# Tuning an antibody against a DUF2007 protein

The starting design is an antibody Fv, with heavy (HC) and light (LC) variable domains, set against a helix and the neighbouring strand of a DUF2007 domain-containing protein from a Flavobacteriales bacterium. Structures and effects alike come from a prediction model, with nothing measured in a lab.

Target: MNQNKWITLVKTSKPYQLNLIKGKLLENEIHAVIINKIDSSYLNFGEAELKVLESDFERAQEILNDVEK

Starting design: VH: QVQLVQSGAEVKETGESLNISCKVSGNSPRYSWISWVRQMPGNGLEWMGRIGSLQFYINYRPSFQGHVTISADKSTSTAYLQWRSLKASDTAMYYCARSGYDPEEVVIPTFNLQIWGQGTMVTVSS VL: EIVMTQSPLTLPVTPGAPASISCRSSQSLLFLGLANRLDWYLQKPGQSPQLLIYLASNRASGVPDRFSGSGSGTDFTLKISRVEAEDVGVYYCMQTLRYNDFGQGTRLEIK

Co-folded model of the target and the binder:
């Protein structure tokens, strides 16, 4: 078995939406990390990423598909 | 280069069991899902469920849950659709289709059906 | 379950003319303000379906640029700028927000 690595589930320029997704994943016992690559200047360049462990990926993808339920 | 090759046509009677297959050939992405789609004679397309290729997580349309079983075999890169007891209403064309996911390119993952098998015709007589 | 409603159900078109197919969903397909989870598929006579458009407006690989998708929320449109004989078949929209519901299909015919 290969190492259990963090993989990107979502990228967005709207990082507050990632917190909603992270909360939903946590309700389902999946831990996620948010890597904010958005420049903190007033121009806000870049994107933020939400990552999950590979072992959680398929379940996380299905939970993401159901977030607004 | 990726192809989905389905098992051949089936003619069955009500109450019989059936297992049809969908083999993935070629270089398949690590992160992919196989869906099953039903098309009854003269009708449109109907998604039945999907299975993940890495961890075998399964999501069924509720109306099909308990009526069919979706499974996969990682060693042969093959997904299966199974009936324990066929009904005449199971007469249909069954397609498998693949959704691929590349974490380097995808902004928001989706379950689009990028590659389709040739279909398996199942005929169930009463 | 999200109900997907297509119109028209049959679309006769003169070769070279434009065509437009409408798809409406019973609830918004705009996922968290980020993306509309709506695909378009074509099933040519005697063939498996093929993906044309994903996420409302992105053409799949190998799809001619005469095909375009647009719309947001609950209302989506597939346009063909100039219909060719090879475009004959049944067009389906499909939502990918929950359970991958298909529309009932639109049969495009050459008249």
């Amino acid at each position: 078995m290969n190492q259990n690595k963090w993989i990107t589930l979502v990228k967005t320029s709207k990082p507050y939406q990632l917190n909603l997704i992270k909360g939903k994943l946590l309700e389902n016992e999946i831990h996620a990390v948010i890597i904010n690559k958005i420049d903190s200047s007033y121009l806000n360049f870049g994107e933020a990423e939400l990552k999950v462990l590979e072992s959680d990926f398929e379940r996380a993808q299905e939970i993401l598909n159901d977030v607004e339920k | 280069q990726v192809q989905l090759v389905q098992s051949g046509a089936e003619v069955k009677e009500t109450g019989e069991s059936l297992n049809i297959s969908c083999k993935v050939s070629g270089n398949s992405p690590r992160y992919s899902w196989i869906s099953w789609v039903r098309q009854m004679p003269g009708n449109g397309l109907e998604w039945m469920g999907r299975i993940g290729s890495l961890q075998f997580y399964i999501n069924y349309r509720p109306s099909f849950q308990g009526h069919v079983t979706i499974s996969a075999d990682k060693s042969t890169s093959t997904a299966y659709l199974q009936w324990r007891s066929l009904k005449a209403s199971d007469t249909a064309m069954y397609y498998c289709a693949r959704s691929g996911y590349d974490p380097e390119e995808v902004v928001i993952p989706t379950f689009n059906l990028q590659i389709w098998g040739q279909g398996t015709m199942v005929t169930v007589s009463s | 379950e999200i109900v997907m409603t297509q119109s028209p159900l049959t679309l006769p078109v003169t070769p070279g003319a434009p065509a437009s197919i409408s798809c409406r969903s019973s609830q918004s397909l705009l996922f968290l303000g980020l993306a509309n989870r709506l695909d378009w598929y074509l099933q040519k006579p005697g063939q498996s379906p093929q993906l044309l458009i994903y996420l409302a407006s992105n053409r799949a690989s190998g799809v001619p640029d005469r095909f375009s998708g647009s719309g947001s929320g609950t209302d989506f449109t597939l346009k063909i700028s100039r219909v060719e004989a090879e475009d004959v078949g049944v067009y389906y929209c499909m939502q990918t927000l929950r359970y991958n519901d298909f529309g009932q299909g639109t049969r495009l015919e050459i008249k």

Numbering is sequential along each chain, and residues without an HC or LC label belong to the target. The first two HC loops cover the acidic stretch around target E54, E58 and E62, while the third reaches the strand from T8 to K11. The LC meets the end of the helix near N65 and D66, and also touches Q17 and I21. Each variant is built on, and compared with, the best design so far: the template.

## 1. HC F56G and HC V106S

With HC F56G and HC V106S, computed binding goes up. HC 56 hydrogen-bonds to target E58 through its backbone, which glycine does just as phenylalanine did, and HC 106 only grazes K11 either way. The contacts don't explain the gain or show which mutation supplies it. Both enter the template.

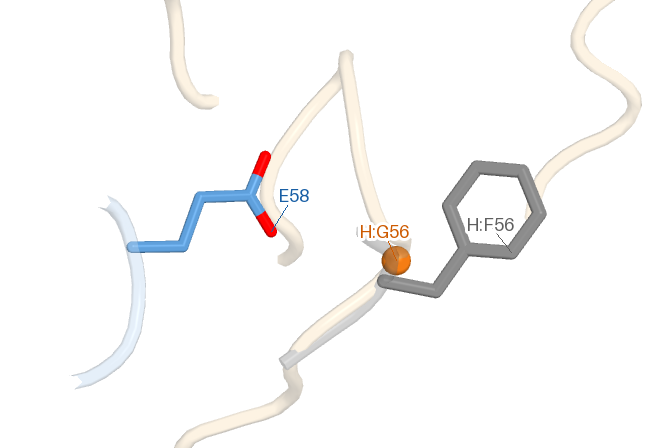
HC F56G beside target E58, with the old side chain gray, the new one orange and target residues blue. The close-ups each come from a single predicted structure, whose polar contacts are dashed; a bond that most other predictions lack is treated as absent in the text.

## 2. LC L97R

LC L97R makes the design more likely to bind, by the model. Leucine barely reached target N65. Arginine forms a salt bridge with D66, rests against E68 and hydrogen-bonds to N65 through its backbone. A long, positive side chain seems well suited to this acidic patch, and the mutation is kept.

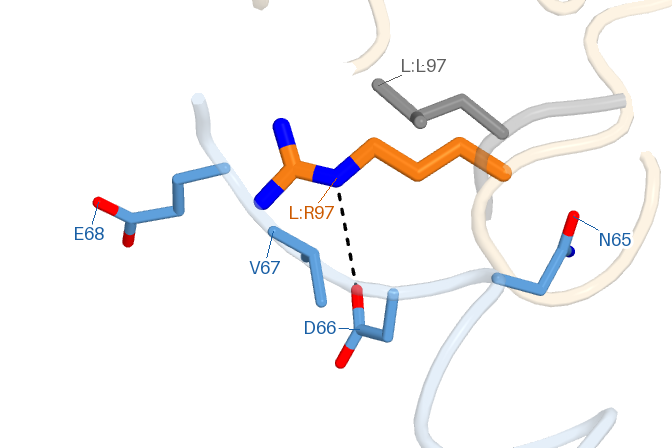
LC L97R with target N65, D66, V67 and E68.

## 3. HC Y57I and LC R97F

Combining HC Y57I with LC R97F lowers computed binding. Isoleucine still lies against target E58 and R59, but loses the tyrosine's contact with E62 and the backbone bond to E58. Phenylalanine at LC 97 gives up both the D66 salt bridge and the E68 contact. Either loss could matter, and neither mutation stays.

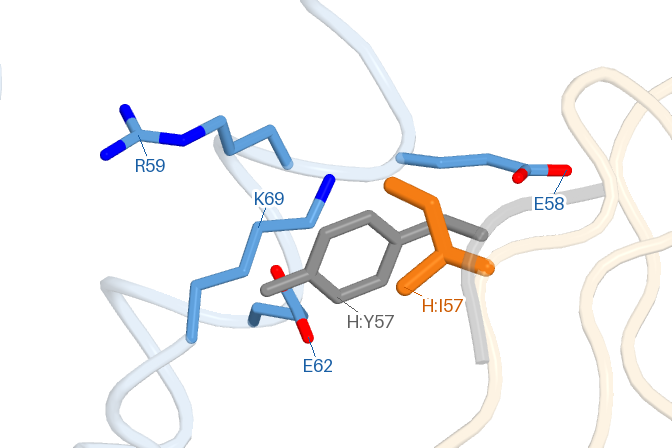
HC Y57I with target E58, R59, E62 and K69.

## 4. HC R30D and HC F111M

The variant carrying HC R30D and HC F111M is less likely to bind, by the model. Aspartate cannot replace the arginine's salt bridge to target E54 and makes no lasting contact. Methionine touches only Q61, where the phenylalanine ring also covered E62 and N65. Both changes thin the interface, so the template stands.

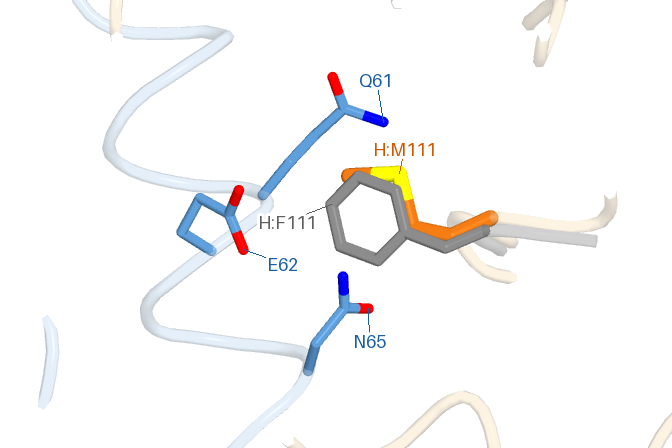
HC F111M with target Q61, E62 and N65.

## 5. HC Q55R

HC Q55R leaves computed binding about level. Glutamine hydrogen-bonded to the target backbone at E54, S55 and E58. Arginine drops those bonds but keeps the packing on S55 and E58 and its own backbone bond to E58. Despite the acidic surroundings, it finds no salt bridge, and it is not adopted here.

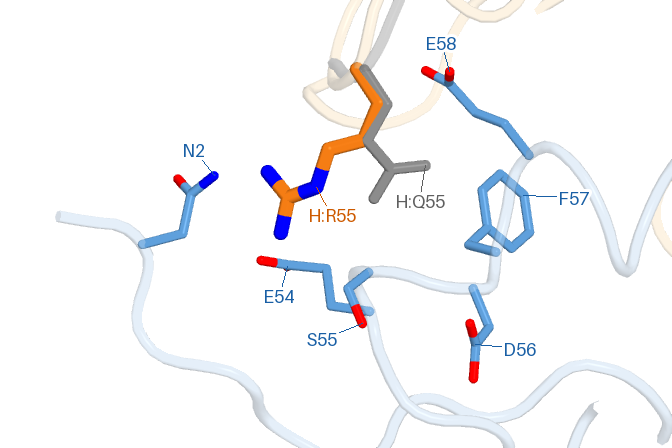
HC Q55R beside the target stretch from E54 to E58.

## 6. HC V107R and LC F31L

With HC V107R and LC F31L, the model sees little difference. The arginine keeps the backbone pairing with target K11 and adds a salt bridge to E47, while leucine touches V67 as well as L64. Elsewhere HC P103 loses its contacts with I7 and K11, which may offset the gains. The template is unchanged.

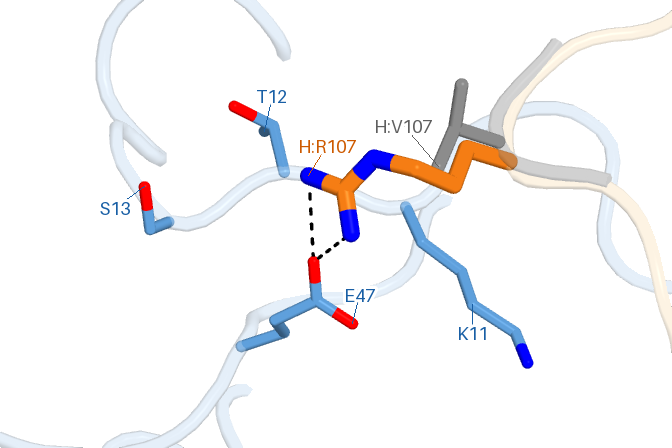
HC V107R with target K11, T12, S13 and E47.

## 7. HC E105K and HC V107R

Pairing HC E105K with HC V107R also holds computed binding steady. HC 105 has no stable contact with either charge. HC R107 again reaches target E47, and HC P103 again slips from I7 and K11. In both pairings the extra salt bridge brings no net benefit, and these mutations are set aside.

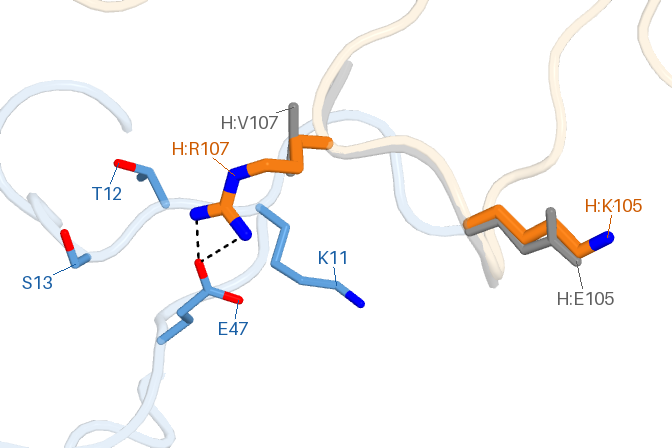
HC V107R and HC E105K, with target K11, T12, S13 and E47.

## 8. HC Y31W

Computed binding goes down with HC Y31W. Tyrosine packed against target I7, E54 and F57 and hydrogen-bonded to E54. Tryptophan keeps the hydrophobic partners but loses E54 altogether. The site appears to favor a ring with a hydroxyl at its tip over a larger ring, so tyrosine stays.

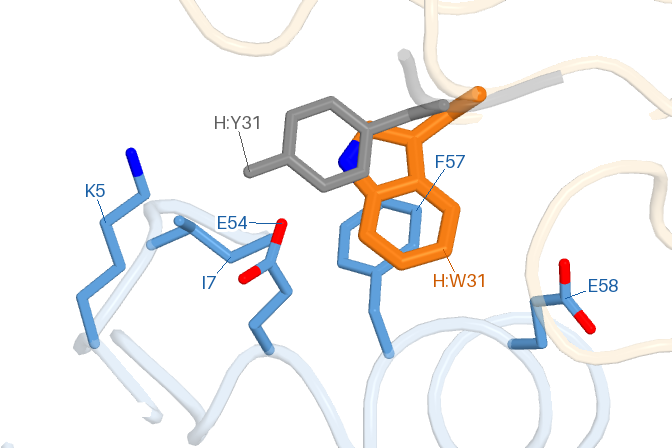
HC Y31W with target K5, I7, E54, F57 and E58.

## 9. HC Q55R and LC R37Y

Together, HC Q55R and LC R37Y raise computed binding. HC R55 bonds to the backbone of target S55 and stays against E58. LC R37 had bonded to the backbone of N65 and V67, whereas tyrosine makes no steady contact. Nearby, HC R50 trades its E62 salt bridge for a hydrogen bond to N65, and HC N59 reaches V67.

Since HC Q55R alone was neutral, the gain probably comes from LC R37Y or the combination, perhaps by letting the helix end settle differently. Both join the template.

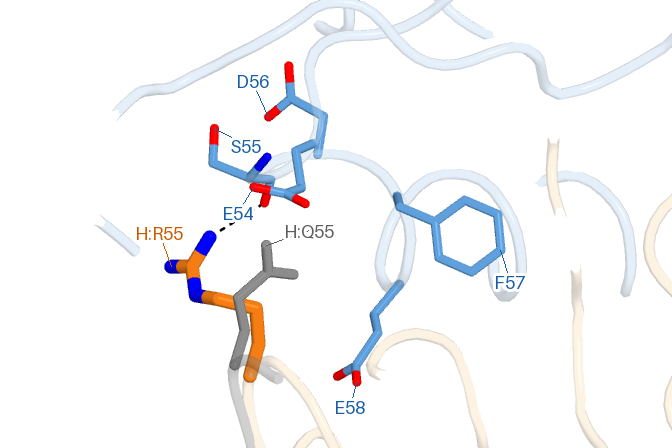
HC Q55R with target E54, S55, D56, F57 and E58.

## 10. HC S28T and HC G100E

HC S28T plus HC G100E sends computed binding sharply down. Neither position holds a target contact before or after, yet HC R50 loses N65 and HC N59 loses V67. One possibility is that a charged side chain in place of glycine distorts the base of the third HC loop, though the pair cannot be separated. Both are discarded.

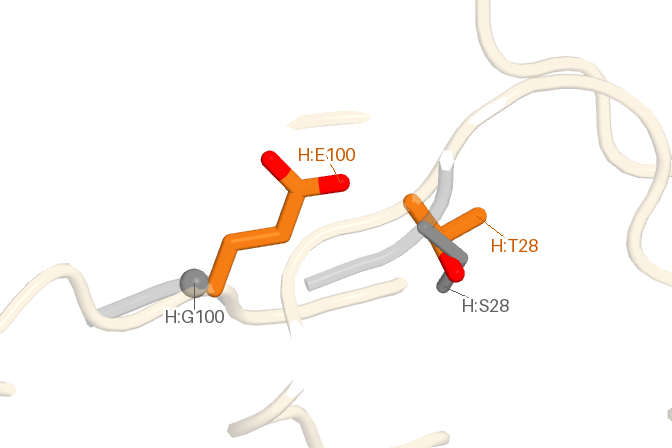
HC S28T and HC G100E, with no target residue close enough to draw.

## 11. HC L54M and HC F111Y

With HC L54M and HC F111Y, the design is less likely to bind, by the model. Methionine keeps target E54 and E58 but loses M1. Tyrosine retains the ring's packing and adds a hydrogen bond to the Q61 backbone, while HC W33 stops packing on Q61. The hydroxyl may crowd that spot, or the leucine may be missed. The template keeps its residues.

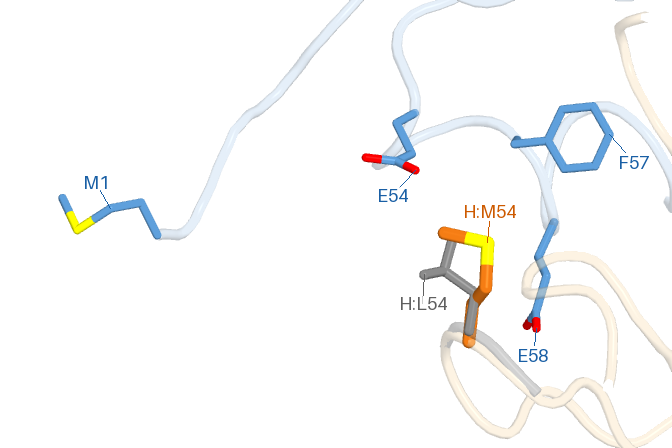
HC L54M with target M1, E54, F57 and E58.

## 12. LC Y99G

LC Y99G lowers computed binding. In the template, this tyrosine lies against target V67 and bonds to the E68 backbone. Glycine retains only the backbone bond to N65, and LC R97 loses its D66 salt bridge too. The ring likely both grips the target and steadies its own loop, so it remains.

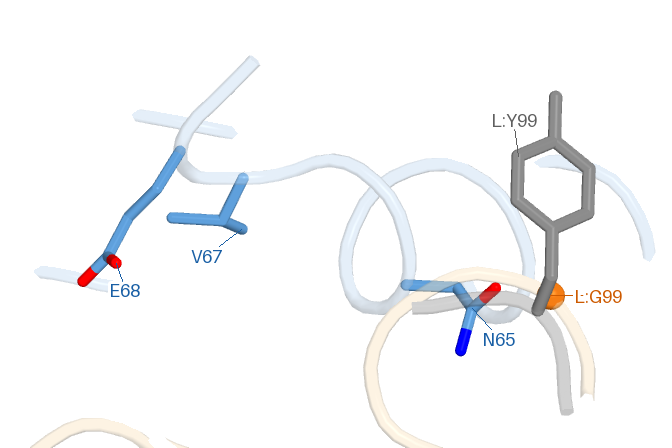
LC Y99G with target N65, V67 and E68.

## 13. HC Q114D

HC Q114D makes no real difference to computed binding. Neither residue has a steady target contact, and the rest of the interface is undisturbed. The position seems to tolerate a negative charge without profiting from it, and the mutation is not kept.

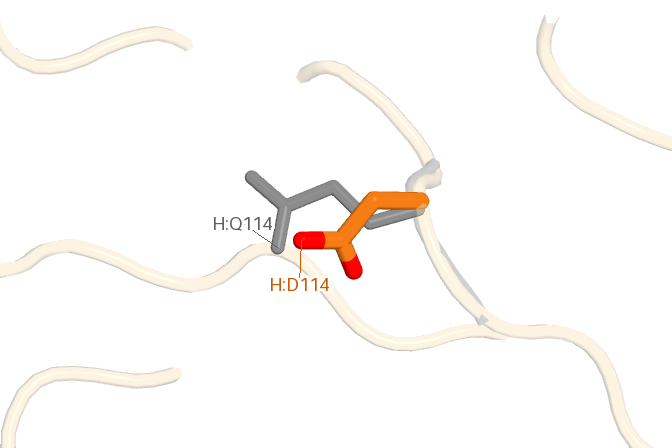
HC Q114D, with no target residue near enough to show.

## 14. HC R30K and HC I108K

The design becomes far less likely to bind, by the model, with HC R30K and HC I108K. Lysine at HC 30 preserves the salt bridge to target E54 but sits near the like-charged K5. At HC 108, isoleucine's packing on V10 gives way to a glancing touch on L9. Putting a charge at that hydrophobic contact is a plausible cost, though it is not tested alone. Both are dropped.

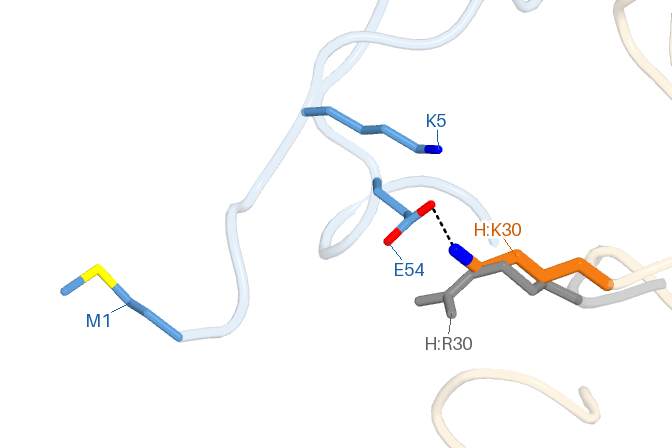
HC R30K with target M1, K5 and E54.

## 15. HC I58T and HC V107A

Computed binding falls with HC I58T and HC V107A. HC I58 only brushed target E62, threonine makes no steady contact, and alanine keeps the backbone pairing with K11. These small changes explain little. The effect may be indirect, as HC R50 loses N65 and HC R55 its bond to S55. The template stands.

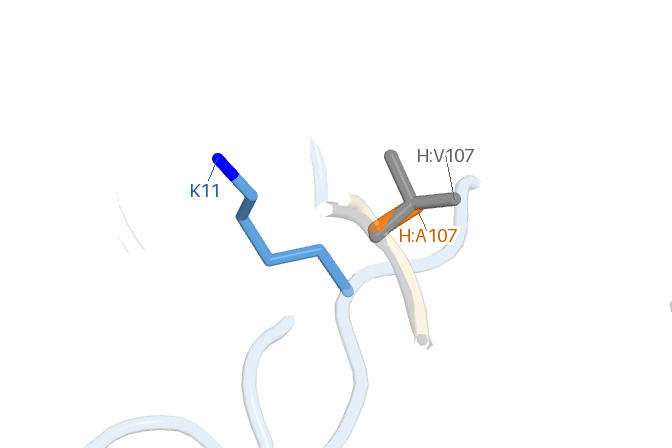
HC V107A beside target K11.

## 16. HC Y57F and HC P103I

HC Y57F with HC P103I is less likely to bind, by the model. Phenylalanine covers target E58, R59 and E62 as tyrosine did. Isoleucine packs on I7, which proline only skimmed, but HC Y101 loses its packing on L9. Proline may have been holding the loop in shape, or the tyrosine hydroxyl may matter in a way the contacts miss. Neither mutation is retained.

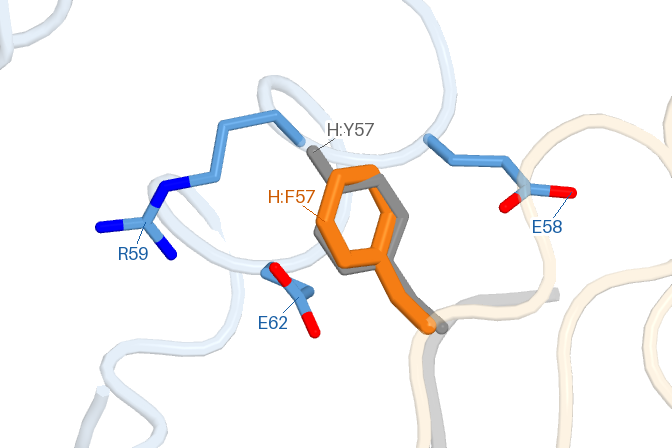
HC Y57F with target E58, R59 and E62.

## 17. HC V107P and LC Y99G

With HC V107P and LC Y99G, computed binding drops steeply. Glycine again gives up target V67 and E68. Proline keeps a backbone bond with K11 and packs against it, but HC Y101 loses its packing on L9. LC Y99G alone cost less, which suggests that proline adds a penalty, perhaps by constraining the loop along the target strand. Both are rejected.

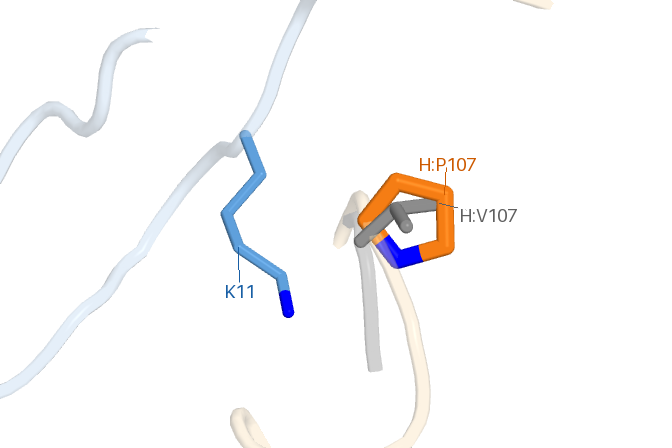
HC V107P beside target K11.

## The final design

The best design is variant 9, carrying HC Q55R, HC F56G, HC V106S, LC R37Y and LC L97R. The model is confident in its interface and rates it far more likely to bind than the starting design.

Final design: VH: QVQLVQSGAEVKETGESLNISCKVSGNSPRYSWISWVRQMPGNGLEWMGRIGSLRGYINYRPSFQGHVTISADKSTSTAYLQWRSLKASDTAMYYCARSGYDPEESVIPTFNLQIWGQGTMVTVSS VL: EIVMTQSPLTLPVTPGAPASISCRSSQSLLFLGLANYLDWYLQKPGQSPQLLIYLASNRASGVPDRFSGSGSGTDFTLKISRVEAEDVGVYYCMQTRRYNDFGQGTRLEIK

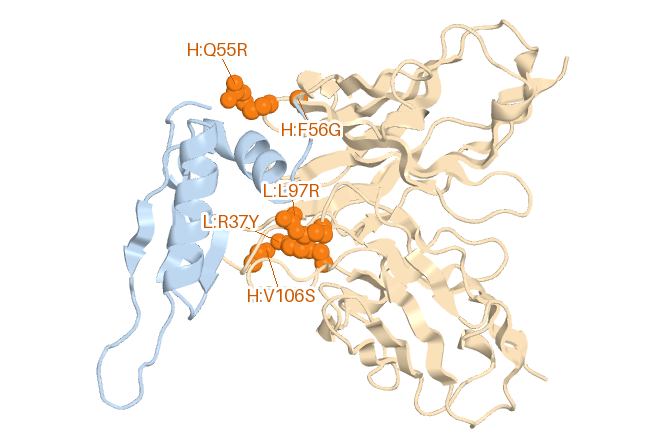
The whole final complex, with the target pale blue, the binder pale orange and side chains that differ from the start as orange spheres.

## What this target wants

The predictions favor an arginine at LC 97 facing target D66, supported by tyrosine at LC 99 against V67 and E68. At the other end of the helix, they favor tyrosine at HC 31, where it can pack on I7 and F57 while bonding to E54. Each of these preferences rests on a single-mutation variant.

Paired mutations give softer support for arginine at HC 30 opposite E54, leucine at HC 54, and aromatic rings at HC 57 and HC 111 along the helix. The loop from HC 53 to HC 56 holds E58 largely through its backbone, so glycine fits at HC 56. Along the target strand, the model leans toward a hydrophobic HC 108 against V10, with HC G100, HC P103 and HC V107 left in place.

The changes to avoid are those that strip away these rings and salt bridges, put charge at a hydrophobic contact, or risk reshaping the third HC loop. An added contact is not enough in itself: reaching E47 brings no predicted gain, while one improved variant gives up the bonds made by LC R37.